User: What surface does this nanobody cover on its target, a DUF2004 domain-containing protein from Pseudomonas?

Target: MNHLEEEIDEAIKTLGIDSRKLEAEELTALITALTNTFFKSESNVLDPVELNETNTEHNPNFWKEIQQRIHKKDLTLLAFDSRYSAWEVENPQNLASILGETTGYPFWVTDSNLTLLVHMDDHDCVIWA

Starting nanobody: QVQLQESGGGLVQAGGSLRLSCAASGRTFIILLMGWFRQAPGKEREFVATVNLVDGKTVYADFVKGRFTLSRDNAKNMVYLQMNSLKPEDTAVYYCGARAGFLRPTDPEYYDYWGQGTQVTVSS

Structure prediction before any mutation:
Amino acid sequence: MNHLEEEIDEAIKTLGIDSRKLEAEELTALITALTNTFFKSESNVLDPVELNETNTEHNPNFWKEIQQRIHKKDLTLLAFDSRYSAWEVENPQNLASILGETTGYPFWVTDSNLTLLVHMDDHDCVIWA
Amino acid sequence: QVQLQESGGGLVQAGGSLRLSCAASGRTFIILLMGWFRQAPGKEREFVATVNLVDGKTVYADFVKGRFTLSRDNAKNMVYLQMNSLKPEDTAVYYCGARAGFLRPTDPEYYDYWGQGTQVTVSS
Repeated sequence: MNHLEEEIDEAIKTLGIDSRKLEAEELTALITALTNTFFKSESNVLDPVELNETNTEHNPNFWKEIQQRIHKKDLTLLAFDSRYSAWEVENPQNLASILGETTGYPFWVTDSNLTLLVHMDDHDCVIWA
Repeated sequence: QVQLQESGGGLVQAGGSLRLSCAASGRTFIILLMGWFRQAPGKEREFVATVNLVDGKTVYADFVKGRFTLSRDNAKNMVYLQMNSLKPEDTAVYYCGARAGFLRPTDPEYYDYWGQGTQVTVSS
């Protein structure tokens, strides 16, 4: 049914990465917190048009640069395919590994304290909020 | 953007009880885990108890199981640590910690919001 969620789950399993997949209520709480923090209004949808303040760059290599650009102990990956799914992943290098083992797709990255939110779309546009 | 304030510490005889409180203020909607850690002089900060604020599930360190109880009041943005049957080895500064994630709930390195701490001293 949700092929992207299954693809990411399998990549995590194959790589042996220390991660935690968010339960439905936890995911809802996270999306609400993100929209309250980075967006014009609280919502259950992450629409990049609704971000408050952004800096945008074209960067096809962003997924490889995550450890260099983001200095956090863990990161949360969010992806959408008919529904949202999210994984907390220990250290940024592991997140880069997951993205390297999966097909290209739009995704969101945030940290455990909601100090940043980054979106990479289908056109290698990276939006920093 | 989140402030934590502990209270309820003090001096107590071995076998006694104390109740610690932690009040969260500021952007409290981002907090998903909240809990208690402690630090004795010359020691590293160690996990005591934590609660997932979404589902209410609690985790306790092995050394405090059965003696301490963590509870919460989400409407007031409070967590409490009821400490019973206190021992001299429980003497430490007790810190309230909070974070906006779920991974590694027992690791103090994963918590970025901290109170100033409240001293608990248990005399023999």

Expert: It covers a helical face running from target E25 to T37, strands carrying the acidic D74, E88 and E90, and a loop containing S112, N113 and L114. The binder's CDR1 and CDR2 lie against the helical face, CDR3 reaches across the strands, and both CDR1 and CDR3 touch the loop. Numbering is sequential along each chain, not an antibody scheme. Every structure and binding outcome here is computed rather than measured.

User: Relative to the starting design, is the L32V mutant a tighter or a looser binder?

Expert: Much tighter, by prediction, so it becomes the parent for further edits. Binder L32 in CDR1 only grazes target A29, and valine makes no steady contact. Elsewhere, binder R99 gains a salt bridge to target E88, and binder Y113 a hydrogen bond to target N113, while binder A100, F102 and E109 lose links to target S112, E88 and K73, respectively. The smaller side chain may let the loops settle differently.

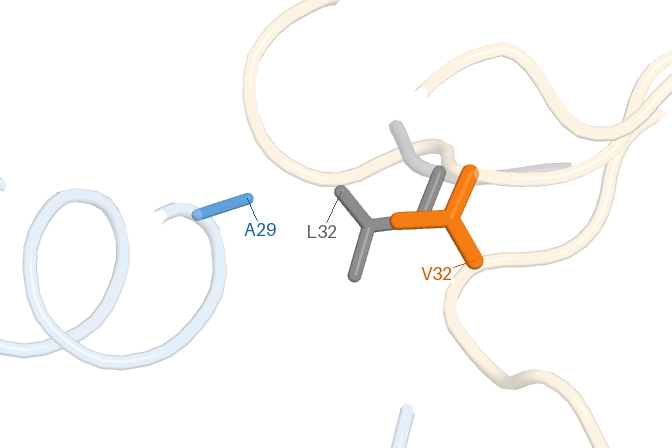
L32V beside target A29, with the old side chain gray, the new one orange and the target blue. These views use one predicted model apiece and draw its polar contacts as dashes; the text counts only contacts that most of the models share.

User: How does L103F look for binding?

Expert: Unremarkable, with predicted binding about unchanged, so the parent stays. Binder L103 in CDR3 rests against target S19, E88 and E90, its backbone hydrogen-bonded to E88. Phenylalanine keeps all that and reaches target D18. Binder F102 regains contact with target E88, but binder Y110 loses its hydrogen bond to target E90, so the changes may cancel.

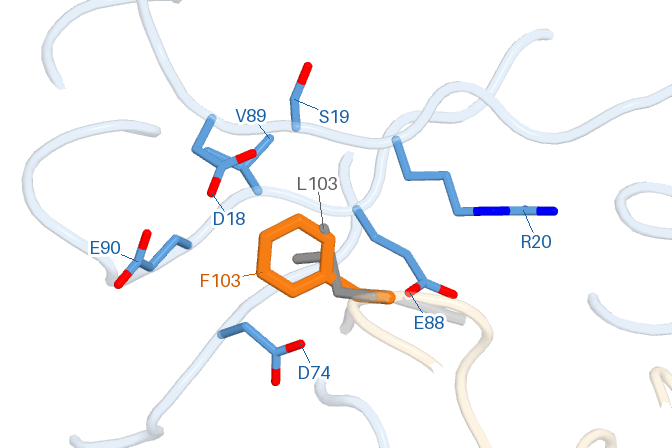
L103F with target D18, S19, E88 and E90.

User: Is the I30T mutant worth pursuing for binding?

Expert: No, it is predicted to bind worse. Binder I30 in CDR1 sits against target L114, which threonine hardly reaches. A smaller, polar side chain probably gives up useful hydrophobic packing.

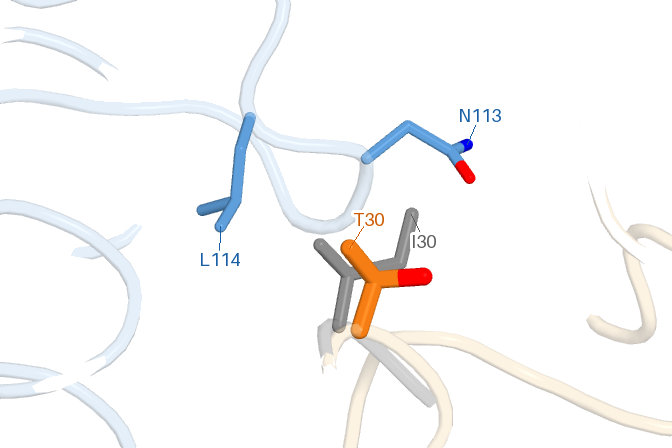
I30T beside target N113 and L114.

User: If we introduce G101V+F102L, should we expect the binder to improve?

Expert: No, expect a steep decline. In the parent's CDR3, G101 brushes target E88 and S112, while F102 lies against target R20, L22 and E26 and hydrogen-bonds to E88 through its backbone. The mutant cannot be placed reliably on the target. Losing the aromatic ring is a plausible cause, but the two edits cannot be separated.

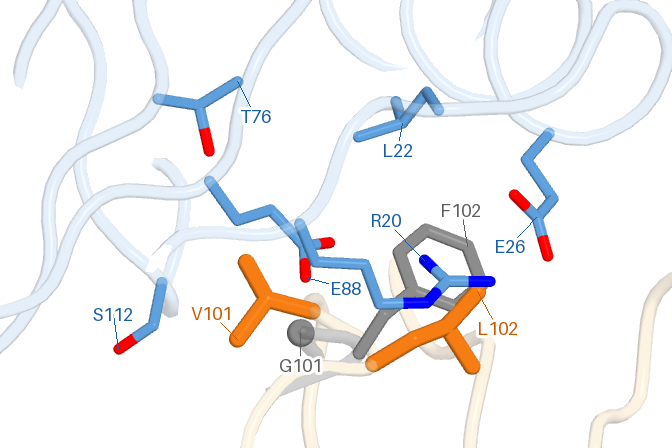
G101V+F102L with target R20, L22, E26, E88 and S112.

User: Would V54L+L103H be preferred over the parent for engaging the target?

Expert: No, the parent is predicted to bind far better. Its V54 in CDR2 touches target E25, E26 and A29, and its L103 meets target S19, E88 and E90. With both patches altered, no dependable bound arrangement emerges, and neither edit can take the blame alone.

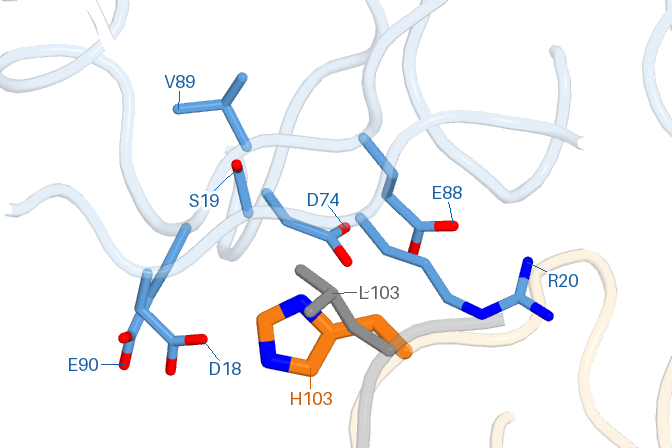
L103H, laid onto the parent's pose, with target S19, E88 and E90.

User: Does Y110R make a tighter or a looser binder than the parent?

Expert: Tighter in the predictions, and it joins L32V in the parent. Binder Y110 in CDR3 leans on target K73 and hydrogen-bonds to target E90. Arginine contacts target K73 and D74 and forms salt bridges with D74 and E90. Its positive charge appears to suit this acidic pair, although binder Y113 loses its hydrogen bond to target N113.

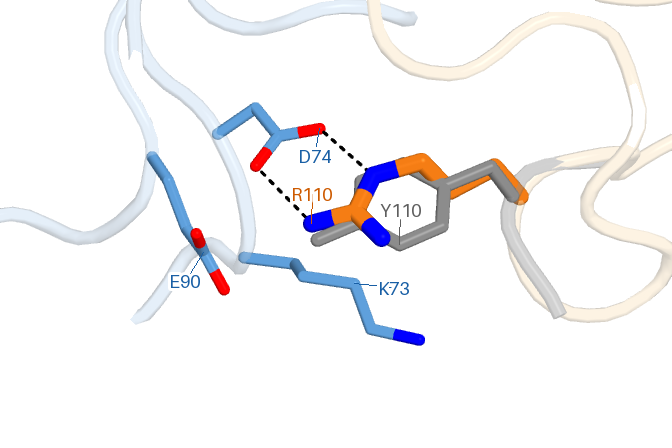
Y110R with target K73, D74 and E90.

User: How does G101Y+L103S look for binding?

Expert: Promising: predicted binding improves, and both edits carry forward. Where glycine offers almost no contact, binder Y101 fits against target D74, L75, E88 and S112 and hydrogen-bonds to the backbone of target L75 and V89. Binder S103 gives up leucine's packing, keeps the backbone bond to target E88 and adds another hydrogen bond to it.

Binder R104 also settles against target E90, and binder Y113 regains its bond to target N113. Target K73, however, loses a backbone hydrogen bond with binder E109 and lies near the like charge of binder R110. The tyrosine's new contacts suggest an explanation, but the gain belongs to the pair.

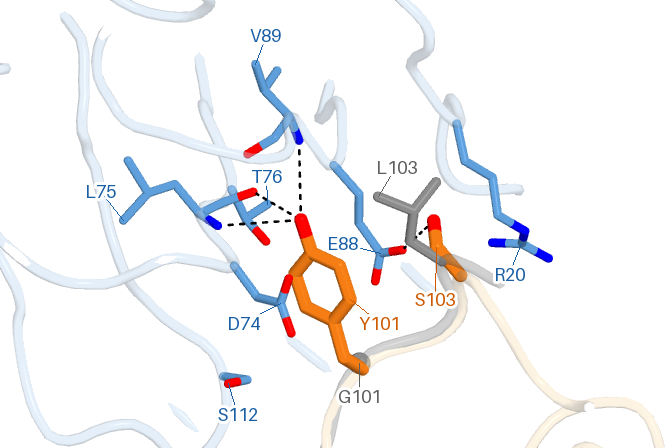
G101Y+L103S with target D74, L75, E88, V89 and S112.

User: Is F29L+V54N worth pursuing?

Expert: No, its predicted binding is far worse. In the parent, F29 in CDR1 covers target A33 and N36, and V54 rests on target E25 and E26. The mutant has no trustworthy placement. Shrinking one hydrophobic side chain and making the other polar may loosen the hold on the helical face, though their shares are unknown.

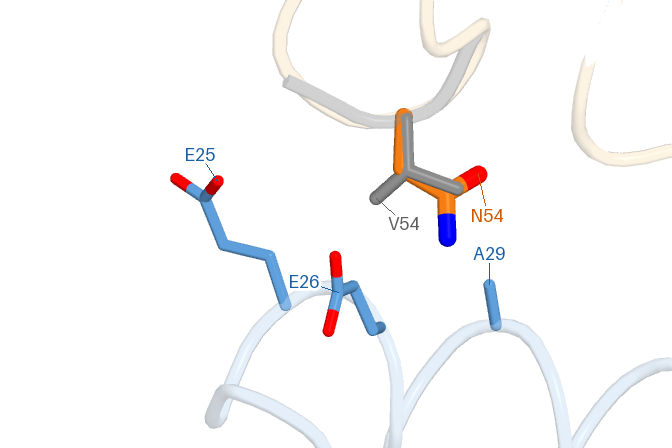
V54N, laid onto the parent's pose, with target E25, E26 and A29.

User: Should we expect an improvement from Y113H?

Expert: No, expect no meaningful change, so the parent keeps tyrosine. Binder Y113 in CDR3 both touches and hydrogen-bonds to target N113. Histidine retains only the bond, and binder D112 loses its own bond to that residue. These lost contacts seem to contribute little.

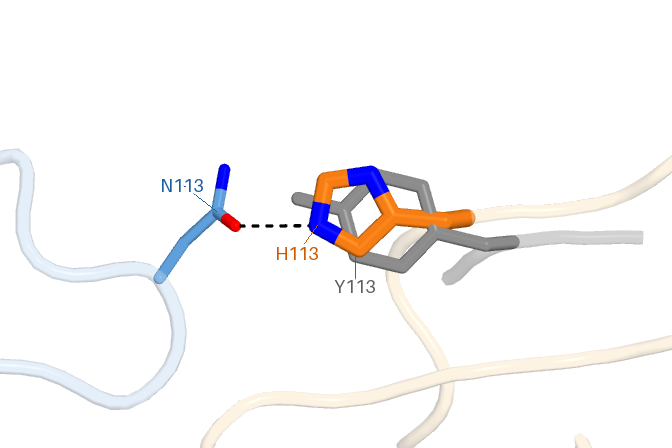
Binder edit Y113H beside target N113.

User: Would N52K+F102D be preferred over the parent?

Expert: No, the parent is expected to bind far better. Its N52 in CDR2 hydrogen-bonds to target E26, and its F102 nestles among target R20, L22, E26 and E88. No reliable complex is predicted for the mutant. Aspartate would replace a ring with a negative charge near two glutamates, and lysine may be too long for its site; either could be responsible.

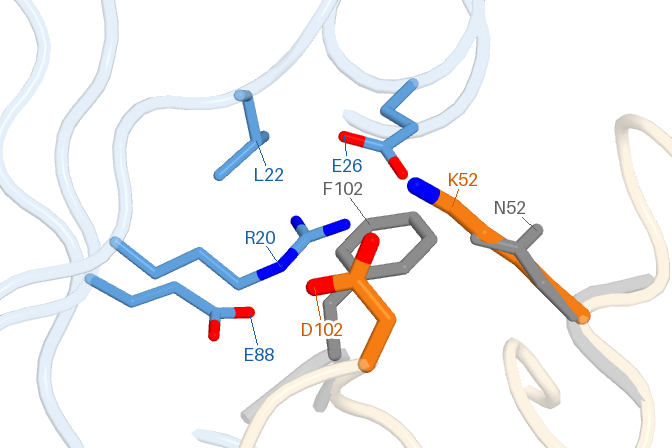
N52K+F102D, laid onto the parent's pose, with target R20, L22, E26 and E88.

User: Relative to the parent, is the I30L mutant tighter or looser?

Expert: Looser, as modelled. Both side chains lie against target N113 and L114, so the contacts do not explain the decline. Since threonine also falls short, isoleucine's particular shape may matter along with its hydrophobicity.

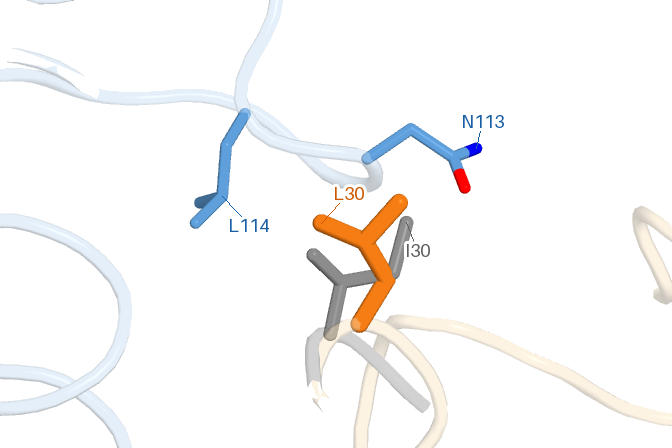
I30L beside target N113 and L114.

User: How does binding look with N52R?

Expert: Poor; predicted binding deteriorates sharply. Arginine replaces the hydrogen bond to target E26 with salt bridges to target E23 and E26, but approaches the positive target R20. Target E26 also loses its packing with binder V54 and its proximity to the like charge of binder D55. The long side chain may displace CDR2 at a cost the salt bridges cannot repay.

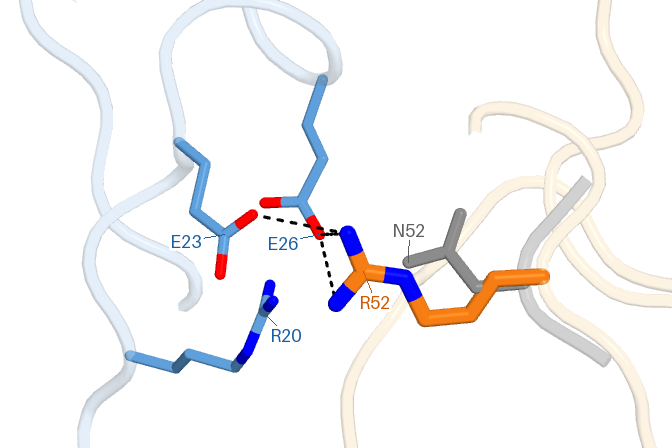
N52R with target R20, E23 and E26.

User: Is the N52Q mutant worth pursuing for binding?

Expert: No, it is predicted to bind far worse. Glutamine keeps the hydrogen bond to target E26, and binder R110 gains packing with target D74. However, binder V54 again loses target E26, and binder Y113 loses its bond to target N113. Lysine, arginine and glutamine are all longer than asparagine, which suggests that length matters here.

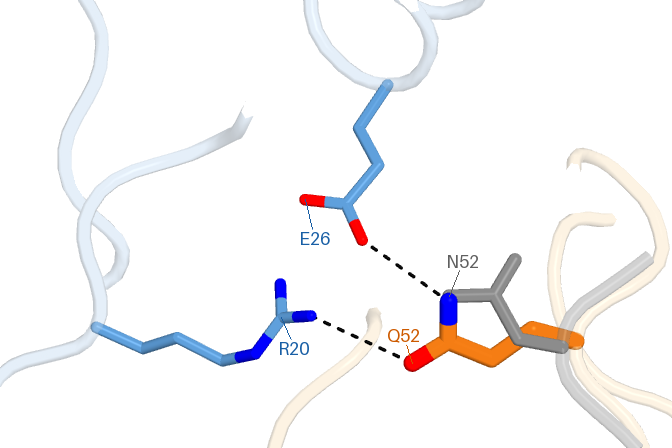
N52Q with target R20 and E26.

User: If we introduce Y101N, should the binder improve?

Expert: No, expect a decline. Asparagine still touches target E88 and S112, but lacks tyrosine's contact with target D74 and L75 and its bonds to the target backbone. Binder A100 gains contact with target S112, while binder R104 loses packing with target E90. Asparagine is polar, but probably too short to reach the tyrosine's partners.

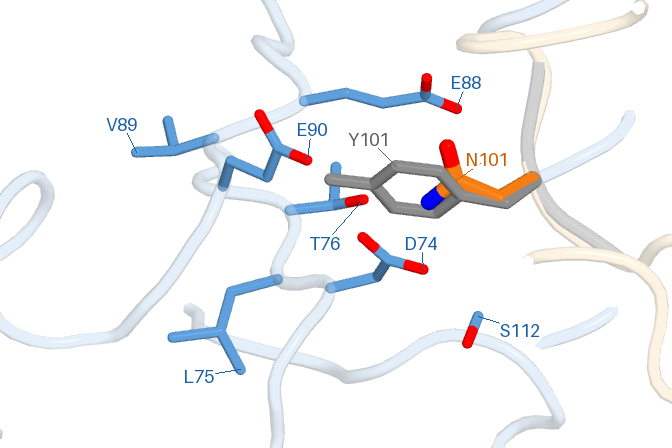
Y101N with target D74, L75, E88, V89 and S112.

User: Would Y101R engage the target better than the parent does?

Expert: No, the predictions strongly favor the parent. The mutant finds no convincing binding position, so it has no contacts to compare with tyrosine's. Although target D74 and E88 are nearby, a flexible, positive side chain apparently cannot replace the rigid ring and its hydroxyl.

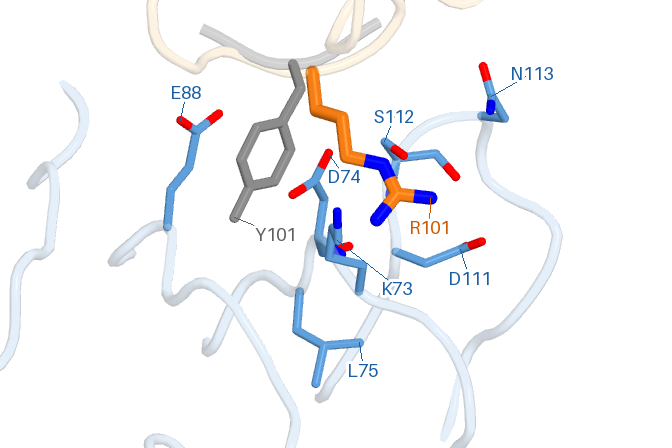
Y101R, laid onto the parent's pose, with target D74, L75, E88 and S112.

User: Is F29Q a tighter or a looser binder than the parent?

Expert: Looser, by prediction. Glutamine trades the ring's packing against target A33 and N36 for a hydrogen bond to N36, and binder Y113 loses packing with target N113. This stretch of helix seems better served by a broad nonpolar surface.

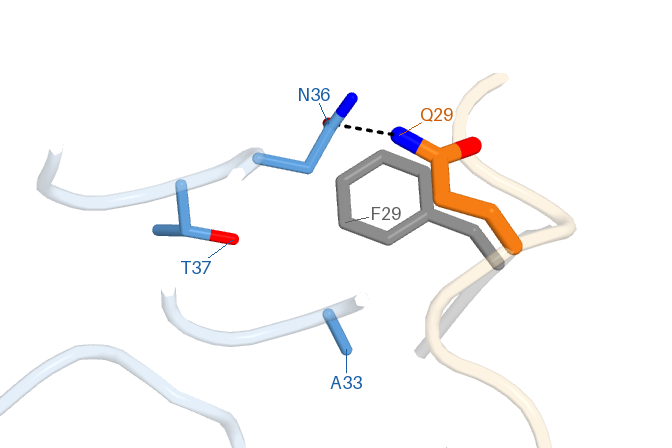
F29Q with target A33, N36 and T37.

User: How does Y101L look for binding?

Expert: Poor; computed binding weakens. Leucine touches target D74, E88 and S112, but misses L75 and cannot make tyrosine's hydrogen bonds. Binder S103 gains contact with target R20 and binder R110 is no longer close to target K73, while binder R104 loses packing with target E90 and binder D112 its bond to target N113. Hydrophobic bulk alone appears insufficient.

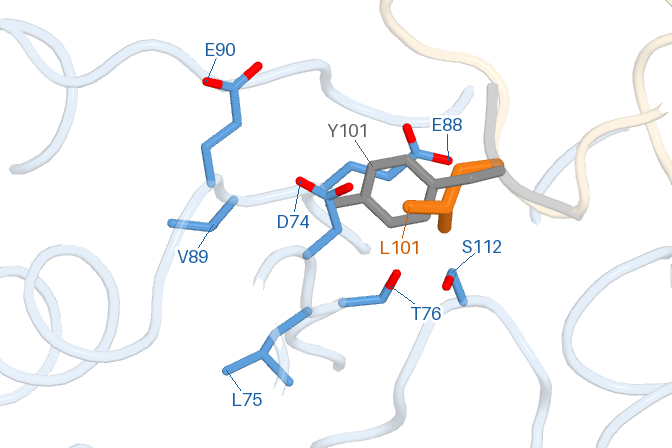
Y101L with target D74, L75, E88, V89 and S112.

User: Is V54R worth pursuing?

Expert: No, it is expected to bind far worse. Valine rests on target E25 and E26, whereas arginine lies against E26 and A29 without forming a salt bridge. Binder F29 loses target N36, though binder A100 gains target S112. A compact side chain may seat better on this helix, despite the acidic surroundings.

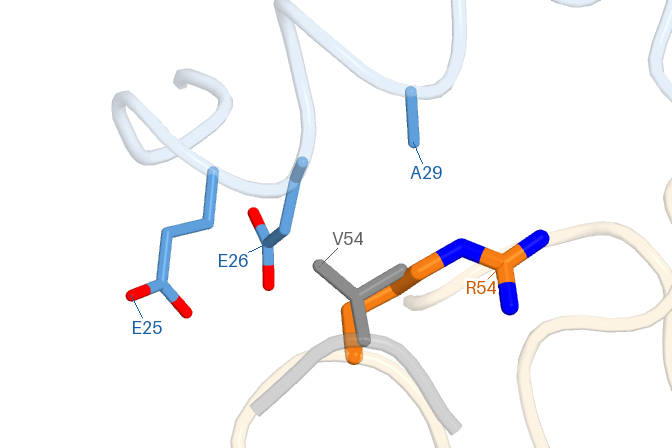
V54R with target E25, E26 and A29.

User: Which design comes out best overall?

Expert: The one carrying L32V+G101Y+L103S+Y110R. It is predicted to bind far better than the start, with a confidently modelled interface.

Final nanobody: QVQLQESGGGLVQAGGSLRLSCAASGRTFIIVLMGWFRQAPGKEREFVATVNLVDGKTVYADFVKGRFTLSRDNAKNMVYLQMNSLKPEDTAVYYCGARAYFSRPTDPERYDYWGQGTQVTVSS

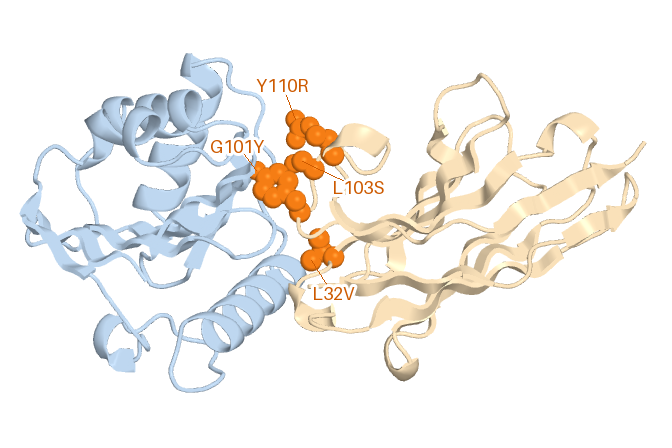
The whole final complex, with the target pale blue, the binder pale orange and the side chains that differ from the start as orange spheres.

User: What does this target want from a binder?

Expert: Along the strands, the predictions favor tyrosine at binder position 101, combining ring packing with hydrogen bonds to the backbone of target L75 and V89, and arginine at binder 110, bridging target D74 and E90. Binder F102 looks worth keeping against target R20, L22 and E26, though it changes only in paired edits. Binder 103 and 113 seem more tolerant, with leucine, phenylalanine and serine at 103 all preserving the backbone bond to target E88.

In the binder's CDR1 and CDR2, the predictions favor an aromatic F29 on target A33 and N36, I30 against target L114, the smaller valine at 32, a short polar N52 bonded to target E26, and a compact V54 beside it.

They argue against lengthening binder 52, replacing the rings at 29 and 101, or treating leucine as equivalent to isoleucine at 30. They also argue against adding arginine merely because acidic residues are near: it helps predicted binding at binder 110 but costs heavily at 52, 54 and 101.